Researcher: The target is a DUF1877 family protein from Corynebacterium, possibly a single domain of it: MKQKLCAEYLRISDEEAARLVEVAAPAATSDGGTAGLVNDGAEKIILQHFVDVPDEDALDIDTDWESLLRTLTGNPIDGQALGDPLAEAILGADRVCRKPLSAVIRADRVGDVHQTLASIDLDARITDNGSLIDEATATQRYRELLAFYEETKAARSAVLVAIS

The starting design is an 88-residue minibinder: GAEAERIRKLYEASRRETFQIVIDARAAGLTKKQTLAKVDAMAEAKRDEFGSEEAFQKFANEMRKVTSRIYNWKAVKNGEPPDDDDDN

Modelled complex:
Amino acid sequence: MKQKLCAEYLRISDEEAARLVEVAAPAATSDGGTAGLVNDGAEKIILQHFVDVPDEDALDIDTDWESLLRTLTGNPIDGQALGDPLAEAILGADRVCRKPLSAVIRADRVGDVHQTLASIDLDARITDNGSLIDEATATQRYRELLAFYEETKAARSAVLVAIS
Amino acid sequence: GAEAERIRKLYEASRRETFQIVIDARAAGLTKKQTLAKVDAMAEAKRDEFGSEEAFQKFANEMRKVTSRIYNWKAVKNGEPPDDDDDN
């Protein structure tokens, strides 16, 4: 089933990414309760970034993220990155919120994600895995993502991905 | 330059206005379509800030995207402002 969800990528400080991971982490409760539930604090922090991050630190690839994910990885949508840096480039690495689907890439992983993304032959991937969007659009989105990750690496920053 | 900085500040301010419009609209029981109409009106009031129709349409479309993305977020449904550091 296809949802018309959009993906936005925000350049944030690694300190804020770490904070999101901490807030989102399952807390050990004294009675072993509802560990793993996303709390209101994580969503509010994500919303604040989504509203406040300057346009120059944001990349919006609309609904094209789903086709690009399939083109890059050859796999159907998976709400979890399986350690594949190409899937992480689209979905993020560490989940921090379930609704909206959100994840971060810590600053120390951004370089690896960028390098892996830069290493692919997109035309070969389109040939092998297909593309649900036209090839010119897929190429444009790929170049935008690559530039975003390159700039984020240079800034020694983290990435917050929000799909909503 | 100074023009780029002015436009960045306008985008930042407009994102915050958009968030507040959506909160108010959700509190009033408006649909997403009605909420988008209010955001469109806010954007239209700022048309003269942009030097071309293309620049204005890019801006207006961004505010509509923000609206569509946050309309159903729990924090928005609960009326929580994005910048509240004074909570105990």

How does it sit?

Modeller: Every structure and outcome here is computed, and none is measured. Binder helices 1 and 3 lie against a hydrophobic patch formed by target Ile46, Leu47, Phe50 and Val51. Around it, basic binder side chains pair with target Glu8, Asp52, Glu56 and Asp60. This design is our initial template, the one that receives each round's mutations.

Researcher: What does Val66Glu/Arg69Gln do? In helix 3, Val66 has no lasting contact, while Arg69 rests on target Phe50 and forms salt bridges with target Glu8 and Asp60.

Modeller: The pair comes out behind in the prediction, with no reliable placement. Removing a positive charge and adding a negative one probably suits this acidic surface poorly.

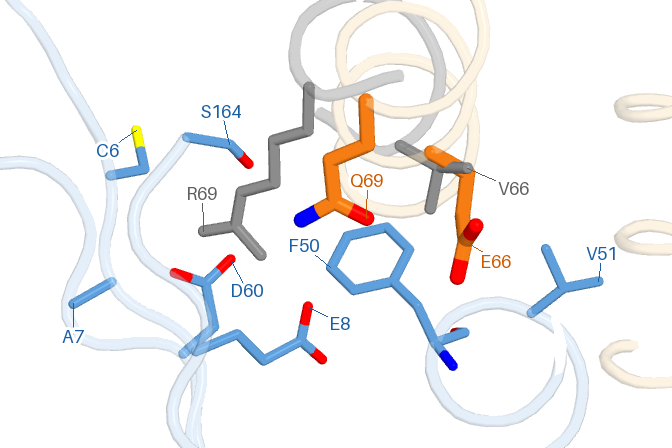
Val66Glu/Arg69Gln, with old side chains gray, new ones orange, and target residues, including Glu8, Phe50 and Asp60, blue. These views use one predicted model apiece and draw its polar contacts as dashes; the text goes by what most predictions agree on, which may be fewer bonds.

Researcher: And Arg15Tyr? This helix 1 arginine lies against target Val51 and hydrogen-bonds to the backbone of target Phe50.

Modeller: It is predicted to diminish binding, and the pose becomes uncertain. Tyrosine may be unable to copy arginine's flexible reach toward the backbone.

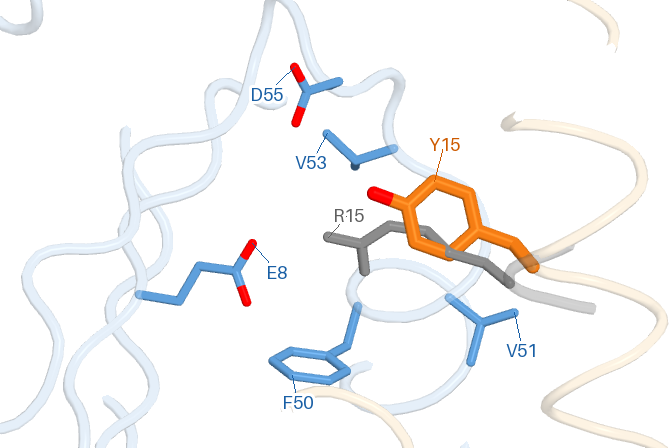
Arg15Tyr beside target Phe50 and Val51.

Researcher: Arg69Asn/Glu80Tyr changes the partner of target Glu8 and Asp60, plus a loop residue that grazes target Lys44. How does it fare?

Modeller: The calculation disfavors it and finds no dependable pose. Short, neutral asparagine cannot keep those salt bridges, a plausible cause, though the tyrosine may contribute.

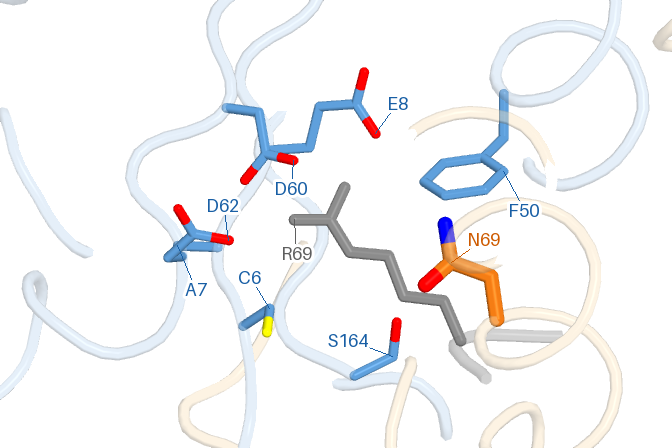
Arg69Asn near target Glu8, Phe50 and Asp60.

Researcher: What about Arg8Gly/Arg15Ala in helix 1? Arg8 pairs with target Glu56, and Arg15 meets target Phe50 and Val51.

Modeller: This falls behind the template in the prediction, with its placement unresolved. Both replacements give up charge and reach, and glycine might also loosen the helix.

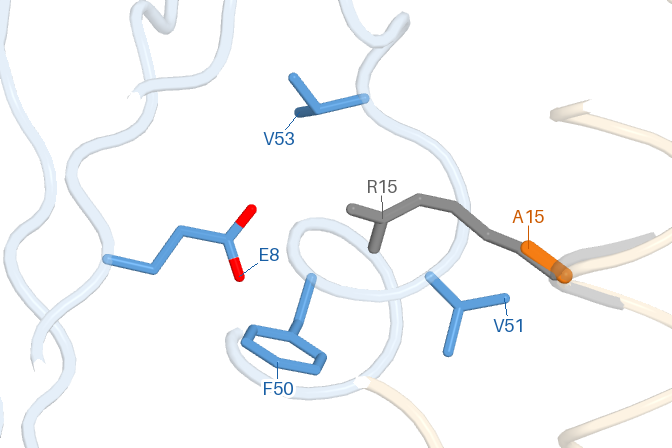
Arg15Ala beside target Phe50 and Val51.

Researcher: Trp73, in helix 3, nestles among target Glu43, Ile46, Leu47, Phe50, Pro100 and Ser164. What happens with Trp73Arg?

Modeller: Predicted binding diminishes, and no trustworthy pose emerges. This largely nonpolar pocket probably accommodates an aromatic ring better than a charged group.

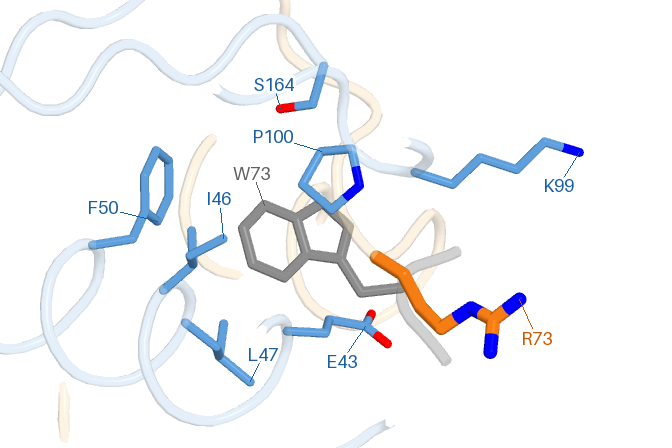
Trp73Arg among target Ile46, Leu47, Phe50 and Pro100.

Researcher: And Phe19Tyr/Lys65Arg? Phe19 in helix 1 touches target Leu47 and Val51, while Lys65 in helix 3 pairs with target Asp60.

Modeller: The calculation favors it, so it becomes the template. The binder shifts, with Tyr19 keeping the same partners and Arg65 forming a salt bridge with target Asp55. Binder Glu62 now leans on that aspartate and escapes the like charge of target Glu8. Binder Arg15 moves its hydrogen bonding to the backbone of target Val51 and Asp52. Better charge pairing may explain the gain, but neither mutation can be credited alone.

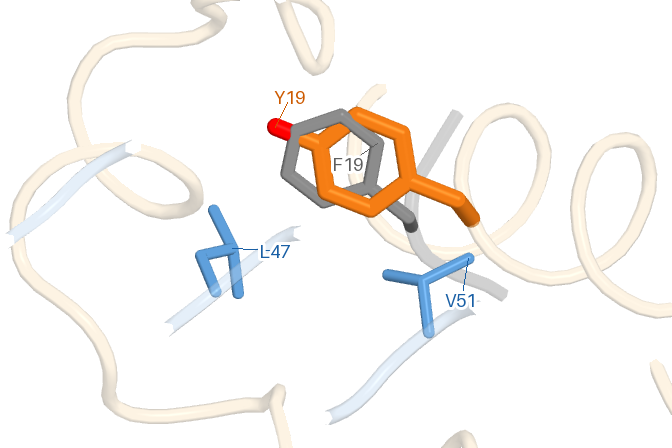
Phe19Tyr beside target Leu47 and Val51.

Researcher: What does Arg69Leu/Asp84Thr do? Arg69 now lies against target Glu8 and Phe50 and pairs with target Asp55. Loop residue Asp84 brushes target Gln48.

Modeller: It comes out far behind in the prediction, without a credible pose. Leucine offers the nearby acids no charge. Every Arg69 replacement has lost, suggesting the arginine matters, although each came with another mutation.

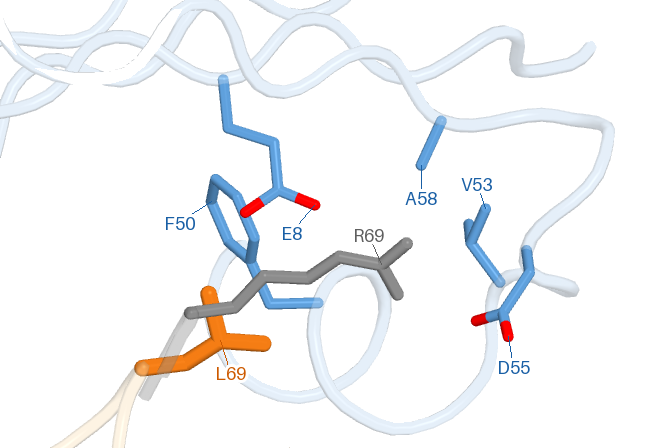
Arg69Leu near target Glu8, Phe50 and Asp55.

Researcher: And Arg65Leu/Pro81Gln? Arg65 pairs with target Asp55, and Pro81 in the loop skims target Lys44.

Modeller: The calculation strongly disfavors it and cannot place the binder reliably. Losing the salt bridge is a likely cause, though removing proline could also alter the loop.

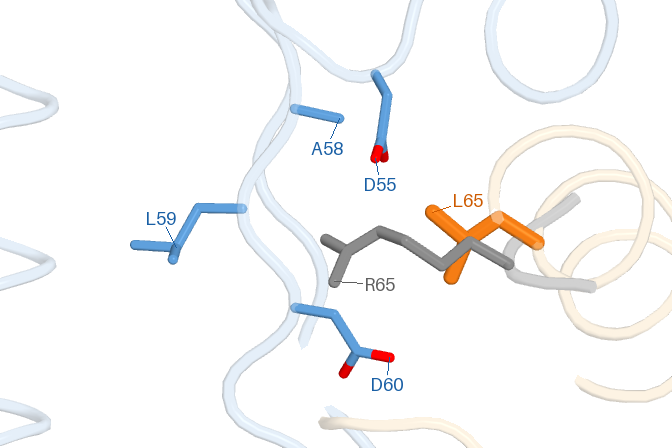
Arg65Leu near target Asp55 and Asp60.

Researcher: How about Glu80Asp/Asp86Leu in the loop? Glu80 only just reaches target Lys44, and Asp86 has no stable partner.

Modeller: Predicted binding is about unchanged, so the template stays. Asp80 gains a salt bridge with target Lys44, Leu86 meets target Ile45 and Gln48, and binder Pro82 settles against that glutamine. Perhaps the cost of ordering a loop offsets these contacts.

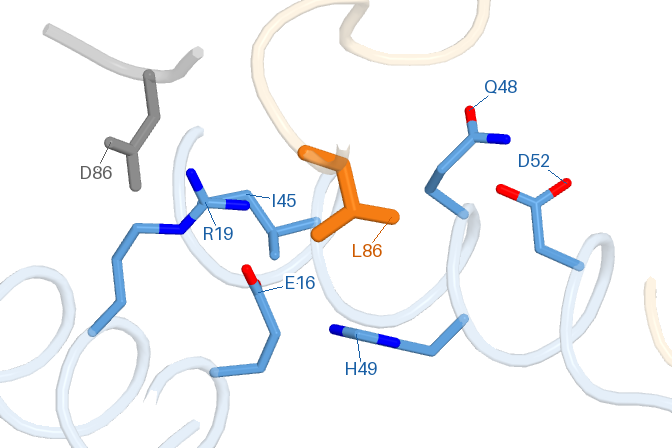
Asp86Leu near target Ile45 and Gln48.

Researcher: What about Trp73Phe? The tryptophan currently contacts target Glu43, Ile46, Leu47, Phe50, Pro100 and Ala162.

Modeller: This is predicted to boost binding and is carried forward. Phe73 keeps those neighbors except Ala162. Given the arginine result, the pocket seems to prefer a nonpolar ring, and the smaller one may fit more easily.

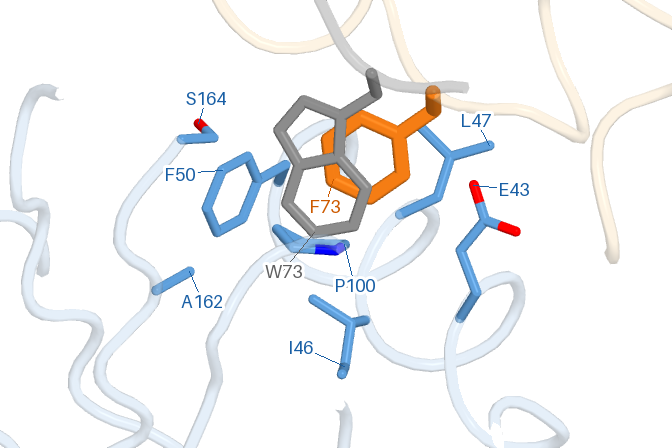
Trp73Phe among target Ile46, Leu47, Phe50 and Pro100.

Researcher: And Glu62Arg/Ile70Ala in helix 3? Glu62 sits against target Asp55 despite their like charges and hydrogen-bonds to its backbone. Ile70 covers target Leu47 and Val51.

Modeller: The prediction puts it far behind, with no settled pose. Any relief of repulsion may be outweighed by losing the hydrogen bond, the isoleucine's hydrophobic bulk, or both.

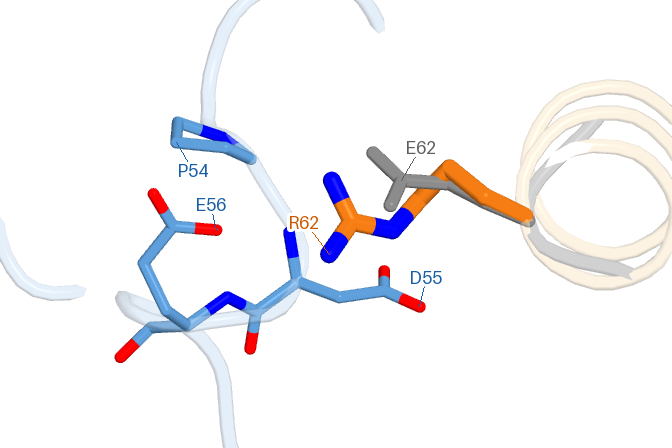
Glu62Arg near target Pro54, Asp55 and Glu56.

Researcher: What follows from Ala75Arg/Pro82Thr? The backbone of Ala75 in helix 3 hydrogen-bonds to target Glu43, and loop residue Pro82 grazes target Gln48.

Modeller: The pair comes out far ahead in the prediction and becomes the template. Yet Arg75 has no persistent contact, and Thr82 merely brushes target Gln3. The pose shifts, bringing binder Glu62, Arg65 and Asn72 against target Pro54, Asp55 and Ser164, respectively. Binder Tyr19 leaves target Leu47, and binder Ile70 leaves target Leu47 and Val51. The benefit may come indirectly from this repositioning, and it cannot be assigned to either mutation.

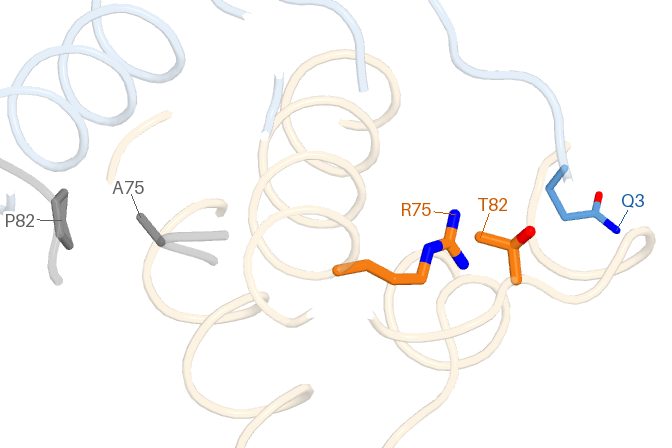
Ala75Arg/Pro82Thr shown with target Gln3.

Researcher: And Glu80Gln/Asp83Asn? Neither loop residue has a steady partner on the target.

Modeller: It is predicted to diminish binding sharply. Both new residues also lack steady contacts, while binder Arg69 gains a salt bridge with target Asp55 and binder Ile70 returns to target Leu47. These contacts do not explain the loss.

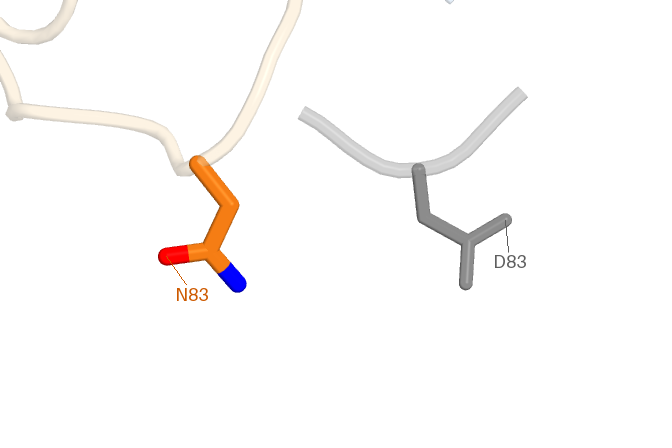
Asp83Asn, with no target residue close enough to draw.

Researcher: What about Lys33Arg/Asp83Asn? Lys33 in helix 2, like Asp83, makes no regular contact.

Modeller: It comes out about level in the prediction and is not kept. Neither replacement engages the target, which may be why.

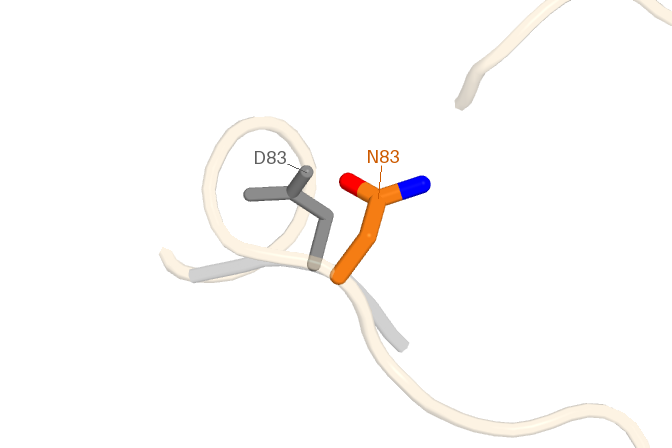
Asp83Asn, with no target residue within drawing range.

Researcher: And Asp83Asn alone, at that unengaged loop position?

Modeller: The calculation is essentially indifferent, so the template stands. Asn83 finds no partner either. This suggests the earlier large loss came from Glu80Gln or from the combination.

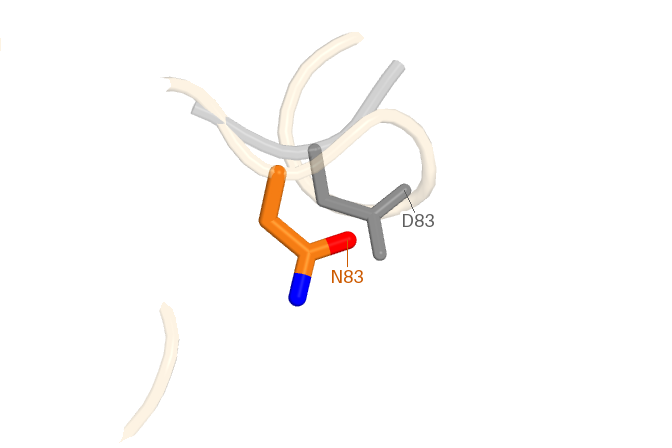
Asp83Asn, without any nearby target residue to show.

Researcher: How does Arg16Lys/Phe50Leu do? Arg16 in helix 1 now skims target Val51, and the binder's own Phe50, in a loop, has no lasting target contact.

Modeller: Predicted binding holds roughly steady, and neither mutation is retained. Lys16 still skims that valine and binder Leu50 stays unengaged, so both positions seem tolerant of conservative changes.

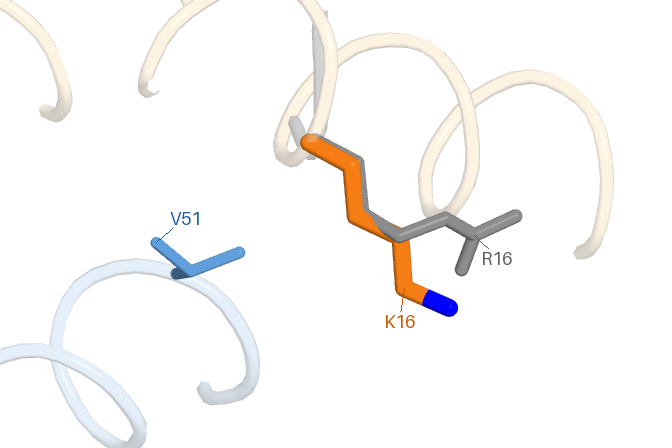
Arg16Lys beside target Val51.

Researcher: And Lys74Leu, where the helix 3 lysine lightly touches target Leu47?

Modeller: It roughly ties with the template in the prediction and is set aside. Leu74 makes the same faint contact, probably too peripheral for added hydrophobicity to help.

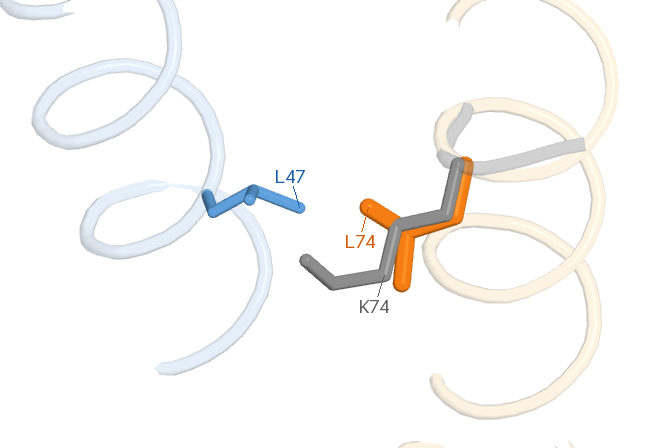
Lys74Leu beside target Leu47.

Researcher: Which design is best overall?

Modeller: The one carrying Phe19Tyr/Lys65Arg/Trp73Phe/Ala75Arg/Pro82Thr. It comes out far ahead of the start in the prediction, with a confidently modelled interface. Its sequence is: GAEAERIRKLYEASRRETYQIVIDARAAGLTKKQTLAKVDAMAEAKRDEFGSEEAFQKFANEMRRVTSRIYNFKRVKNGEPTDDDDDN

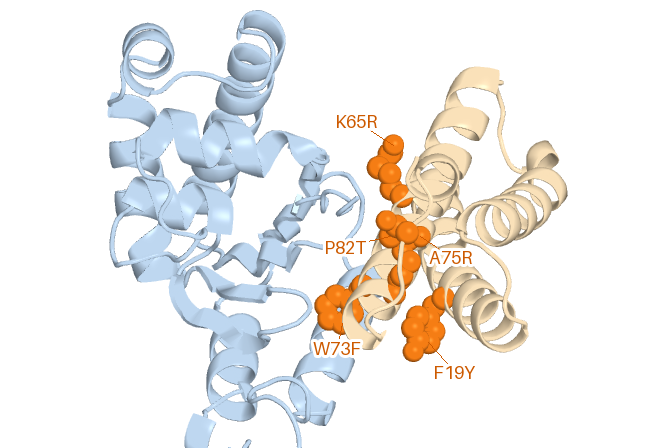
The final complex, with the target pale blue, the binder pale orange, and side chains that differ from the start as orange spheres.

Researcher: What does this target want from a binder?

Modeller: The predictions favor a hydrophobic center bordered by long, basic side chains. Binder position 73 does best with phenylalanine, ahead of tryptophan, in the pocket lined by target Ile46, Leu47, Phe50 and Pro100. Binder Tyr19, Ile70 and Val76 extend that packing onto target Val51, Phe50 and Pro100, respectively.

At the border, they favor binder Arg15 reaching the backbone of target Val51 and Asp52, Arg65 pairing with target Asp55, and Arg69 engaging target Glu8 and Phe50. Binder Lys77 also pairs with target Glu43, though no mutation tests it. Arg75 and Thr82 are favored together, perhaps for their effect on the pose.

The predictions argue against arginine at binder position 73 and against replacing Arg15. With less certainty, because those mutations came in pairs, they discourage replacing binder Arg65 or Arg69, changing Glu62 and Ile70 together, or neutralizing Glu80. Simply adding loop contacts brings no predicted gain.